The target is an HTH marR-type domain-containing protein from Streptomyces.

Target sequence: MTRTAESGEAEAFSRAAVAVFRLNGRFTAAVDRMAPALGLSAARWQVLSTVAEEPLSVSEVARRVGTTRQSVQRIADLLVRQGLAVYLDNPAHRRAKLLAATERGAAAKREIDCRLAEAERHLCESLGGEEEVRRTAEIIRGLSGALASAGSGDSP

Starting minibinder: SWREWIERAFGQLEREVTQAFLDRLRDLRRTGGGDDDVQDATDTFNNRSRQPSFLYRFFAAQVQ

Nothing here is measured in the lab: the structures are predicted, and each effect is judged by how the prediction model scores the interface.

The first step puts arginine in place of the binder's Glu16, and the result is far inferior by the score. Glu16, on the first helix, lies against the target's Arg22 and forms a salt bridge with it. The replacement would bring like charges together, which probably explains why the model can no longer place the binder reliably. The starting design remains the running best.

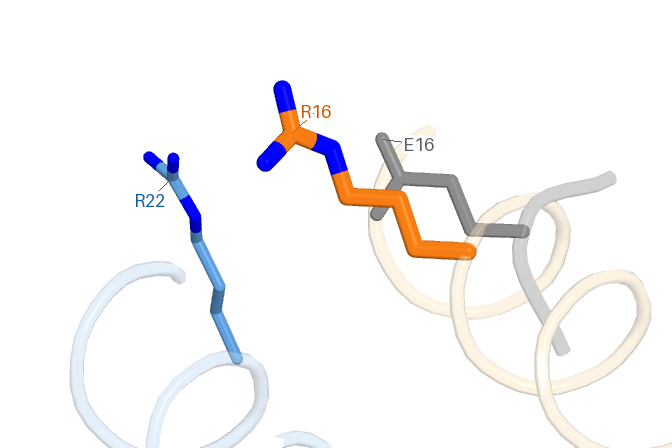
Arginine in place of Glu16 beside the target's Arg22, with the old side chain gray, the new one orange and the target blue. In every panel, a dashed line is a polar contact in that particular model; the discussion ignores those that don't recur across predictions.

Next come histidine in place of Trp2, lysine in place of Leu13 and glutamine in place of Asp36, together predicted to weaken binding greatly. Trp2 had rested on the target's Ala10 and Glu11, Leu13 on its Val18, Phe21 and Arg22, and Asp36 on its Leu78. No dependable complex emerges. A charge in the leucine's greasy seat is a plausible cause, though the replacements cannot be separated.

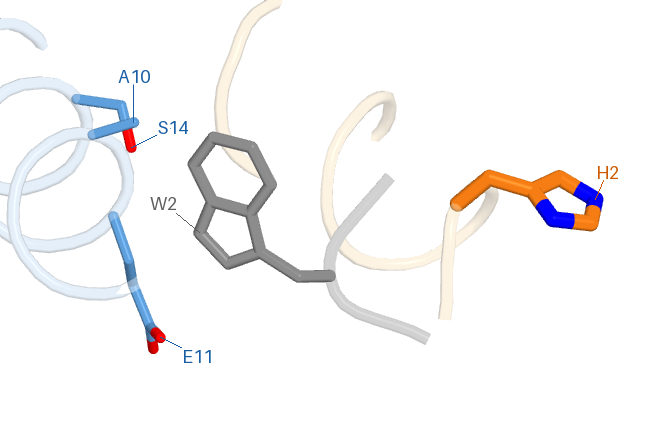
Histidine in place of Trp2, overlaid on the earlier pose near the target's Ala10, Glu11 and Ser14.

With tyrosine in place of both Trp2 and Trp5, and arginine in place of Ala60, the modelled interaction gets stronger. Tyr2 keeps the target's Ala10 and Glu11, Tyr5 keeps its Arg15 but leaves Ser14, and Arg60, on the second helix, finds no lasting partner. Glu16 also loses its packing against the target's Arg22, and Gln39 its backbone hydrogen bond to the target's Arg74, so the contacts do not explain the gain. All three replacements enter the running best.

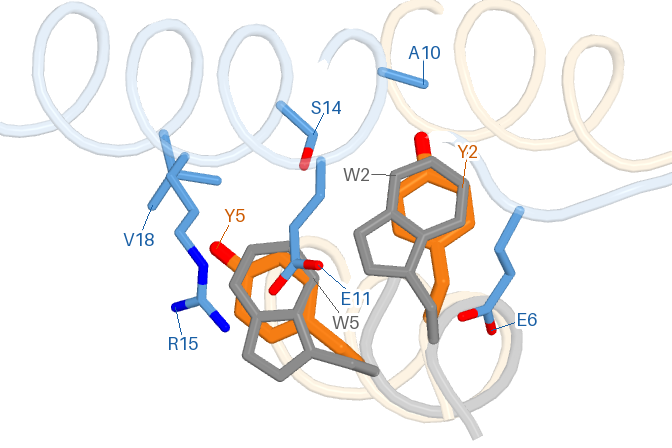
Tyrosines in place of Trp2 and Trp5, along the target's Ala10, Glu11, Ser14, Arg15 and Val18.

Leucine in place of Val63 leaves the score about level. Neither side chain, near the end of the binder's second helix, holds a contact with the target, so the extra carbon presumably has little to act on. Valine stays.

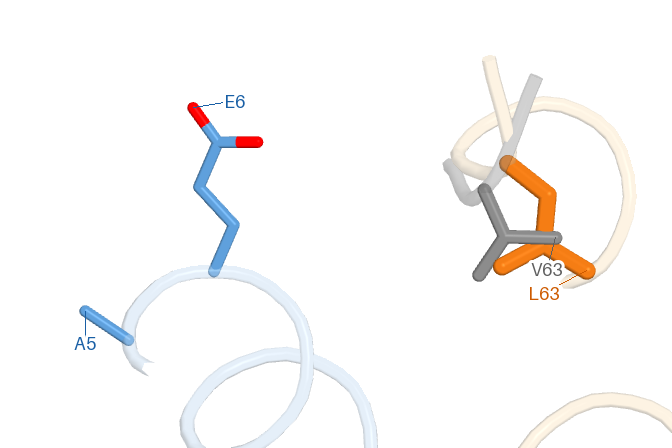
Leucine in place of Val63, with the target's Ala5 and Glu6.

Arginine in place of Glu4 makes no appreciable difference to predicted binding. This reverses a charge on the first helix, but at a position where neither residue steadily engages the target. The replacement is not carried forward.

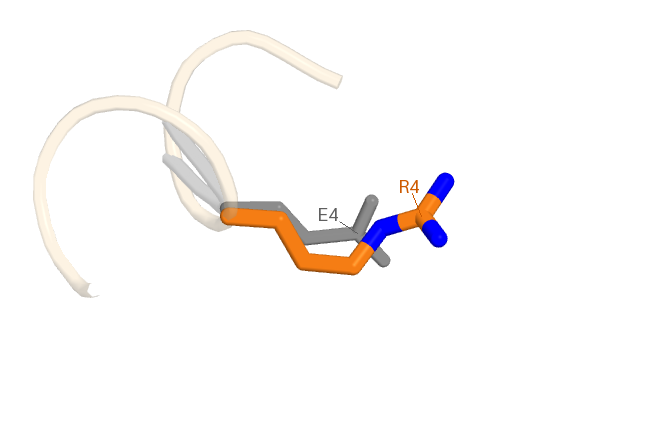
Arginine in place of Glu4, with no target residue near enough to draw.

The next step combines tryptophan in place of Tyr5, asparagine in place of Gln39 and arginine in place of Phe59. The modelled interaction gets much weaker, and the binder's position becomes uncertain. Tyr5 had touched the target's Arg15 and Gln39 its Arg74, while Phe59 covered its Phe13, Ser14 and Ala17. That largely nonpolar patch seems a poor home for arginine, although the other replacements may contribute.

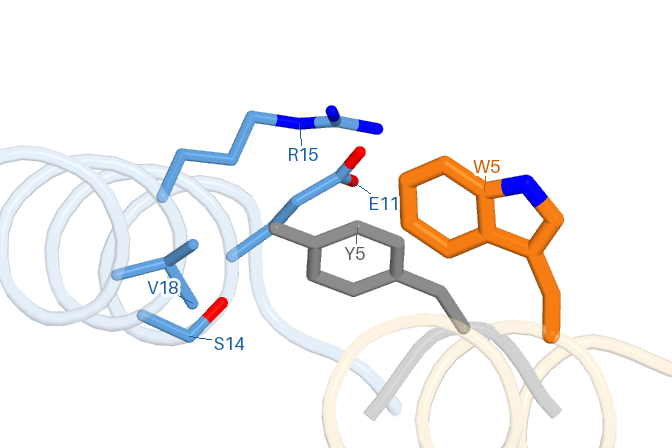
Tryptophan in place of Tyr5, superimposed on the earlier pose beside the target's Glu11, Ser14, Arg15 and Val18.

A design with histidine in place of Arg3, leucine in place of Ala9 and valine in place of Phe59 is far inferior by the score. Position 3 stays out of the interface, and Leu9 settles against the target's Val18, which alanine only grazed. Val59 reaches the target's Ser14 but no longer its Phe13 or Ala17. The binder's Phe58 picks up Phe13 and Tyr2 gains hydrogen bonds, yet the design still falls short. Losing the ring at 59 is a likely, though unisolated, cause.

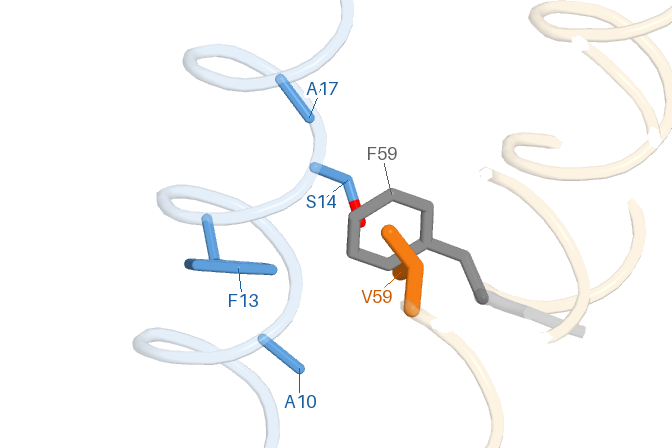
Valine in place of Phe59, facing the target's Ala10, Phe13, Ser14 and Ala17.

Tryptophan in place of Tyr5, glutamine in place of Arg24 and alanine in place of Pro52 leave the modelled interaction essentially unchanged. Trp5 spreads from the target's Arg15 onto Ser14 and Val18. Gln24 offers the target's Asp32 a hydrogen bond where arginine made a salt bridge, and Ala52 still touches the target's Phe21. Opposing effects could be cancelling here. None of the three is kept.

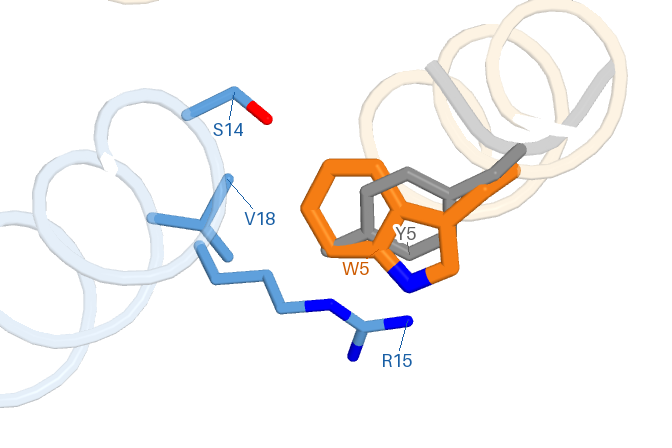
Tryptophan in place of Tyr5, against the target's Ser14, Arg15 and Val18.

Tryptophan in place of Tyr5, on its own, is predicted to weaken binding. The larger ring again adds the target's Ser14 and Val18, and hydrogen bonds appear from Tyr2 to the target's Ser14 and from the Gln39 backbone to its Arg74. The contacts therefore give no reason for the decline. Still, this step isolates position 5 and shows tyrosine favored in this background, even though it touches less of the target.

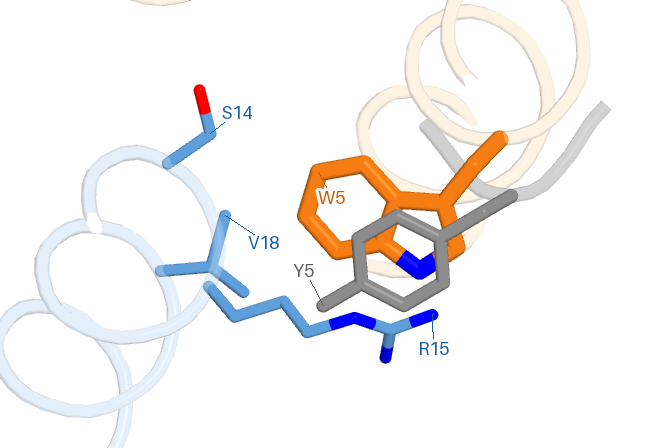
The single replacement, tryptophan in place of Tyr5, with the target's Ser14, Arg15 and Val18.

When tryptophan in place of Tyr5 and glutamine in place of Arg24 are joined by alanine in place of Val63, the design is far inferior by the score. Trp5 makes its broader contact, Gln24 again trades the salt bridge to the target's Asp32 for a hydrogen bond, and Ala63 has no stable partner. The same replacements at 5 and 24 were tolerated alongside Ala52, so Ala52 may help or Ala63 may hurt; the contacts do not settle which.

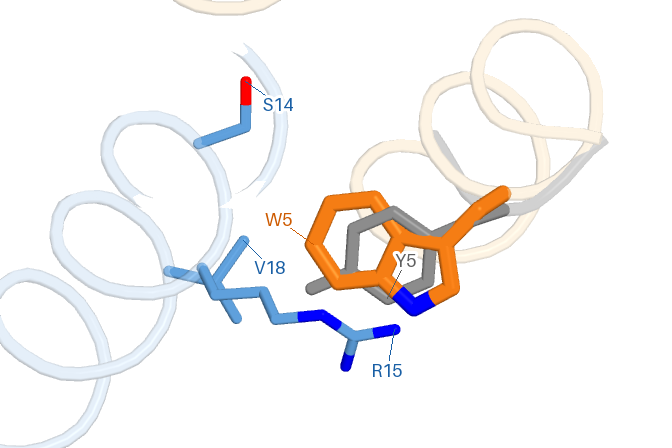
The target's Ser14, Arg15 and Val18 around tryptophan in place of the binder's Tyr5.

Serine in place of Tyr5, leucine in place of Arg24 and tryptophan in place of Arg48 are predicted to weaken binding sharply. The model finds no convincing arrangement, so only the old contacts offer clues. Serine may be too short to reach the target's Arg15, and leucine cannot pair with its Asp32. Arg48 had both lain against the target's Phe21 and hydrogen-bonded to its backbone, a double role that a rigid indole may not reproduce.

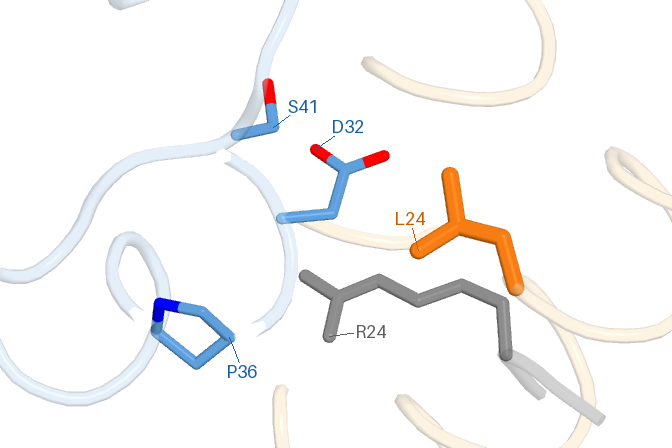
Leucine in place of Arg24, near the target's Asp32, Pro36 and Ser41.

With phenylalanine in place of Asp36, the modelled interaction gets far weaker and no trustworthy placement remains. In the running best this aspartate, early in the second helix, touches the target's Leu78 and forms a salt bridge with its Arg81. Leu78 might seem to invite a hydrophobic partner, but the outcome suggests that charge or small size matters more here.

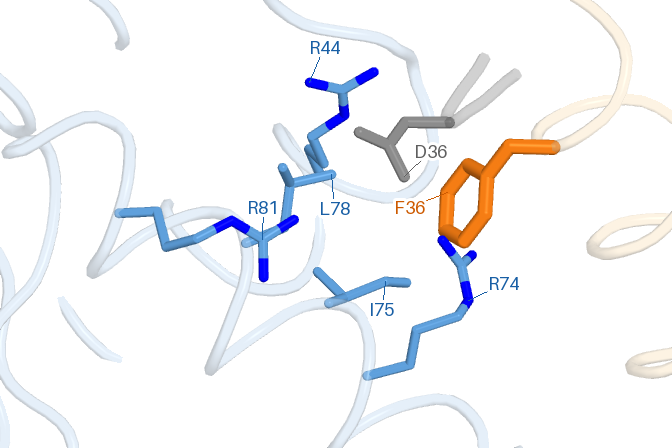
Phenylalanine in place of Asp36, laid onto the earlier pose among the target's Arg44, Arg74, Ile75, Leu78 and Arg81.

Isoleucine in place of Gln39 is far inferior by the score, leaving the docking unresolved. Gln39 lies along the target's Arg74, which also pairs with the binder's Asp40 and Asp43. A branched, nonpolar side chain may fit that charged cluster less well than a flexible amide.

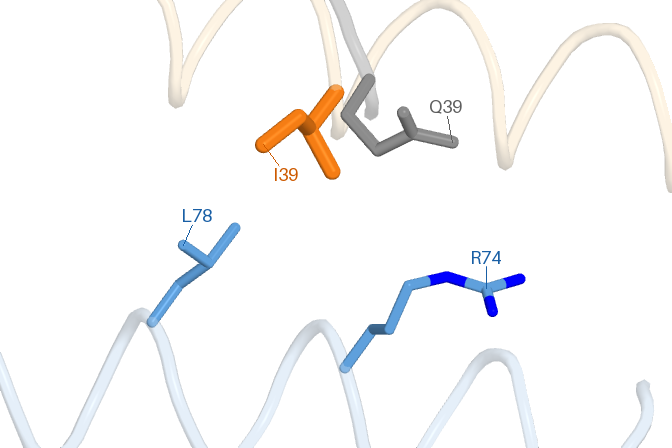
Isoleucine in place of Gln39, beside the target's Arg74 and Leu78.

The following step places tyrosine in place of Asn47, methionine in place of Arg48 and threonine in place of Phe59. Predicted binding weakens greatly, and the model cannot settle on a complex. Asn47 and Arg48 had hydrogen-bonded to the target's backbone at Gly66 and Phe21, respectively. Methionine's side chain cannot donate such a bond, and threonine would cover less of the target's Phe13 and Ala17 than phenylalanine does. Any of the three could contribute.

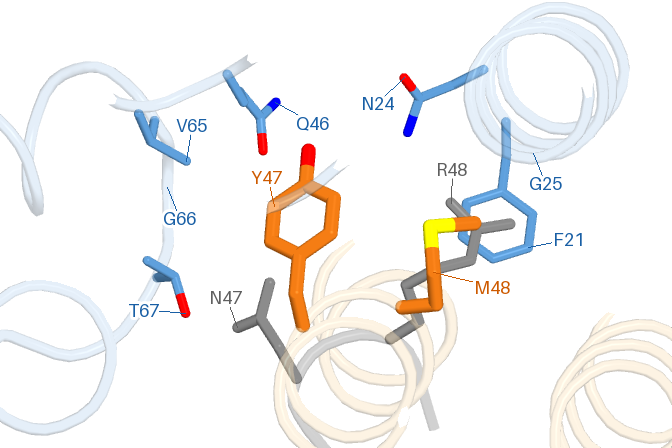
Methionine in place of Arg48 and tyrosine in place of Asn47, near the target's Phe21, Asn24, Gly66 and Thr67.

Leucine in place of Pro52 is superior by the score. Both residues contact the target's Phe21. Elsewhere, Glu16 regains its packing against the target's Arg22, while Asp43 and Gln51 lose theirs against its Ser71 and Phe21. Proline lacks the backbone amide hydrogen that a helix uses, so leucine may steady the second helix while offering the aromatic ring a fuller nonpolar surface. That would also fit the earlier hint that alanine helps here. Leu52 joins the running best.

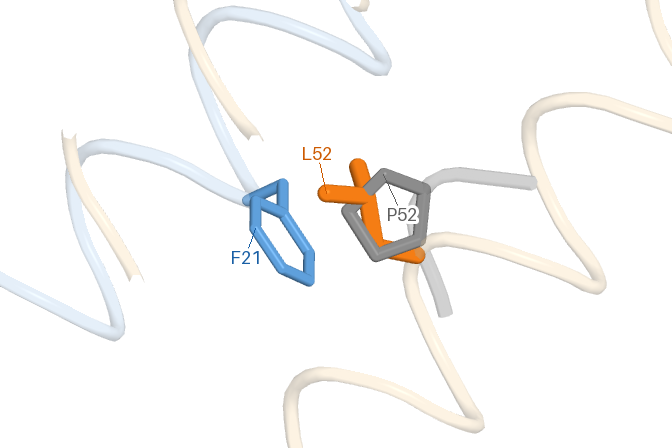
Leucine in place of Pro52, against the target's Phe21.

Glutamate in place of Thr31 scores about the same as this new running best. The longer side chain reaches from the end of the first helix to the target's Pro36, where threonine had no regular contact. Proline offers a carboxylate no complementary charge, which may be why the added contact counts for little. Threonine is retained.

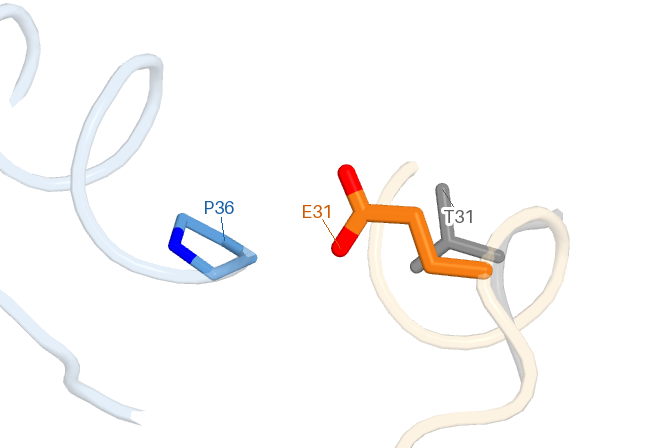
Glutamate in place of Thr31, next to the target's Pro36.

With phenylalanine in place of Asp36, alanine in place of Asn47 and lysine in place of Arg48, the modelled interaction gets much weaker. Phe36 keeps the target's Leu78 but forfeits the salt bridge to its Arg81. Ala47 loses the bond to the target's Gly66 backbone and only brushes Thr67. Lys48 still bonds to the target's Asn24 but leaves Phe21 for Thr28. Phe36 was very costly by itself earlier, so the share of the other two is unclear.

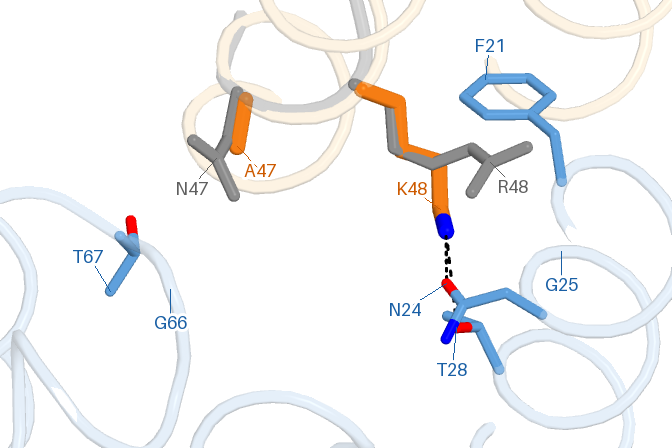
Lysine in place of Arg48 and alanine in place of Asn47, with the target's Phe21, Asn24, Thr28, Gly66 and Thr67.

Valine in place of Tyr2, phenylalanine in place of Asp36 and arginine in place of Asp40 are predicted to weaken binding severely, with no reliable fit. Tyr2 had lain across the target's Ala10, Glu11 and Ser14, bonding to the Ala10 backbone. Asp40 had hydrogen-bonded to the target's Ser41 and bridged its Arg44 and Arg74. An arginine between those two would probably be repelled, though Phe36 again confounds the reading.

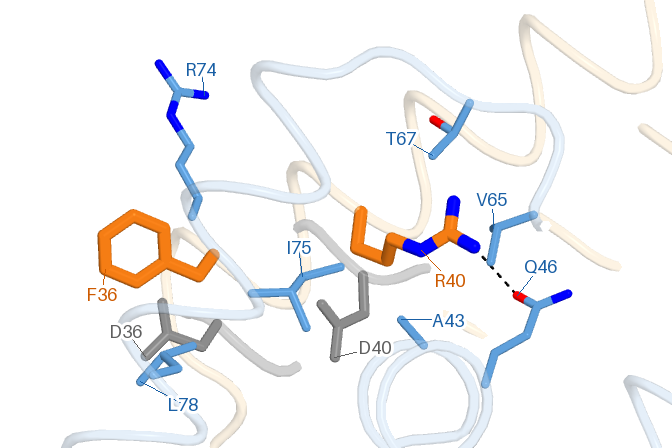
Arginine in place of Asp40 and phenylalanine in place of Asp36, near the target's Ala43, Arg74, Ile75 and Leu78.

A step with valine in place of Leu13, proline in place of Asp40 and asparagine in place of Asp43 is far inferior by the score, and the binder's placement is doubtful. Valine shortens the reach toward the target's Val18, Phe21 and Arg22. Proline removes a well-connected carboxylate and may distort the second helix. Asparagine could preserve the hydrogen bond from Asp43 to the target's Ser71, but not the salt bridge to its Arg74. The individual costs are unknown.

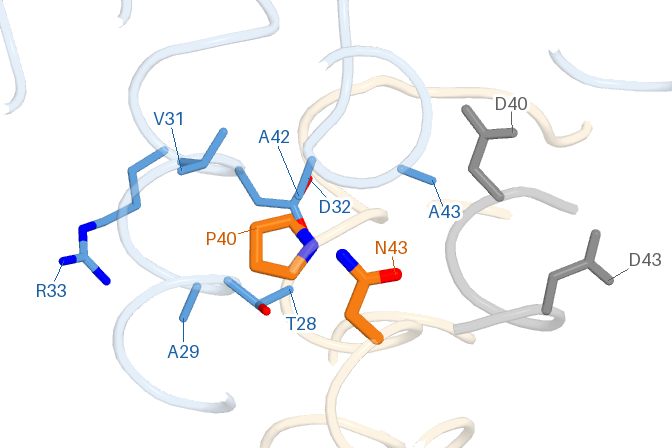
Proline in place of Asp40 and asparagine in place of Asp43, overlaid on the earlier pose with the target's Thr28, Asp32, Ala42 and Ala43.

The best design overall carries Tyr2, Tyr5, Leu52 and Arg60. It is far superior to the start by the score, and its interface is predicted with confidence.

Final sequence: SYREYIERAFGQLEREVTQAFLDRLRDLRRTGGGDDDVQDATDTFNNRSRQLSFLYRFFRAQVQ

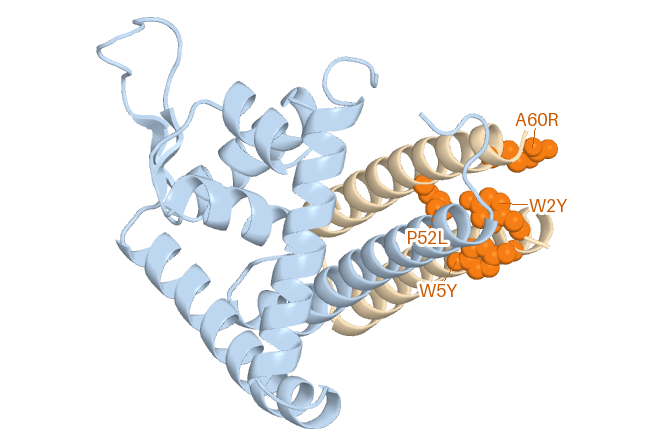
The final complex, with the target pale blue, the binder pale orange and the side chains that differ from the start as orange spheres.

The predictions favor a binder that covers the target's helix from Phe13 to Phe21 with nonpolar side chains: Phe10, Leu13 and Val17 from the first helix, and Leu52, Leu55 and Phe59 from the second. Single replacements support leucine over proline at 52 and tyrosine over tryptophan at 5. A large aromatic ring at 59 also appears favored, although it was only ever changed in combination.

Around that patch, the predictions favor complementary charge. The binder's Glu16 meets the target's Arg22, and its Arg24 meets the target's Asp32. The binder's Asp36, Asp37, Asp40 and Asp43 face the target's Arg44, Arg74 and Arg81, with a flexible, polar Gln39 among them, while Asn47 and Arg48 supply hydrogen bonds to the target's backbone. The clearest things to avoid are arginine at 16, phenylalanine at 36 and isoleucine at 39, each predicted to weaken binding greatly by itself. The single replacements tried at peripheral positions 4, 31 and 63 offer little, and touching more of the target does not in itself make the modelled interaction stronger.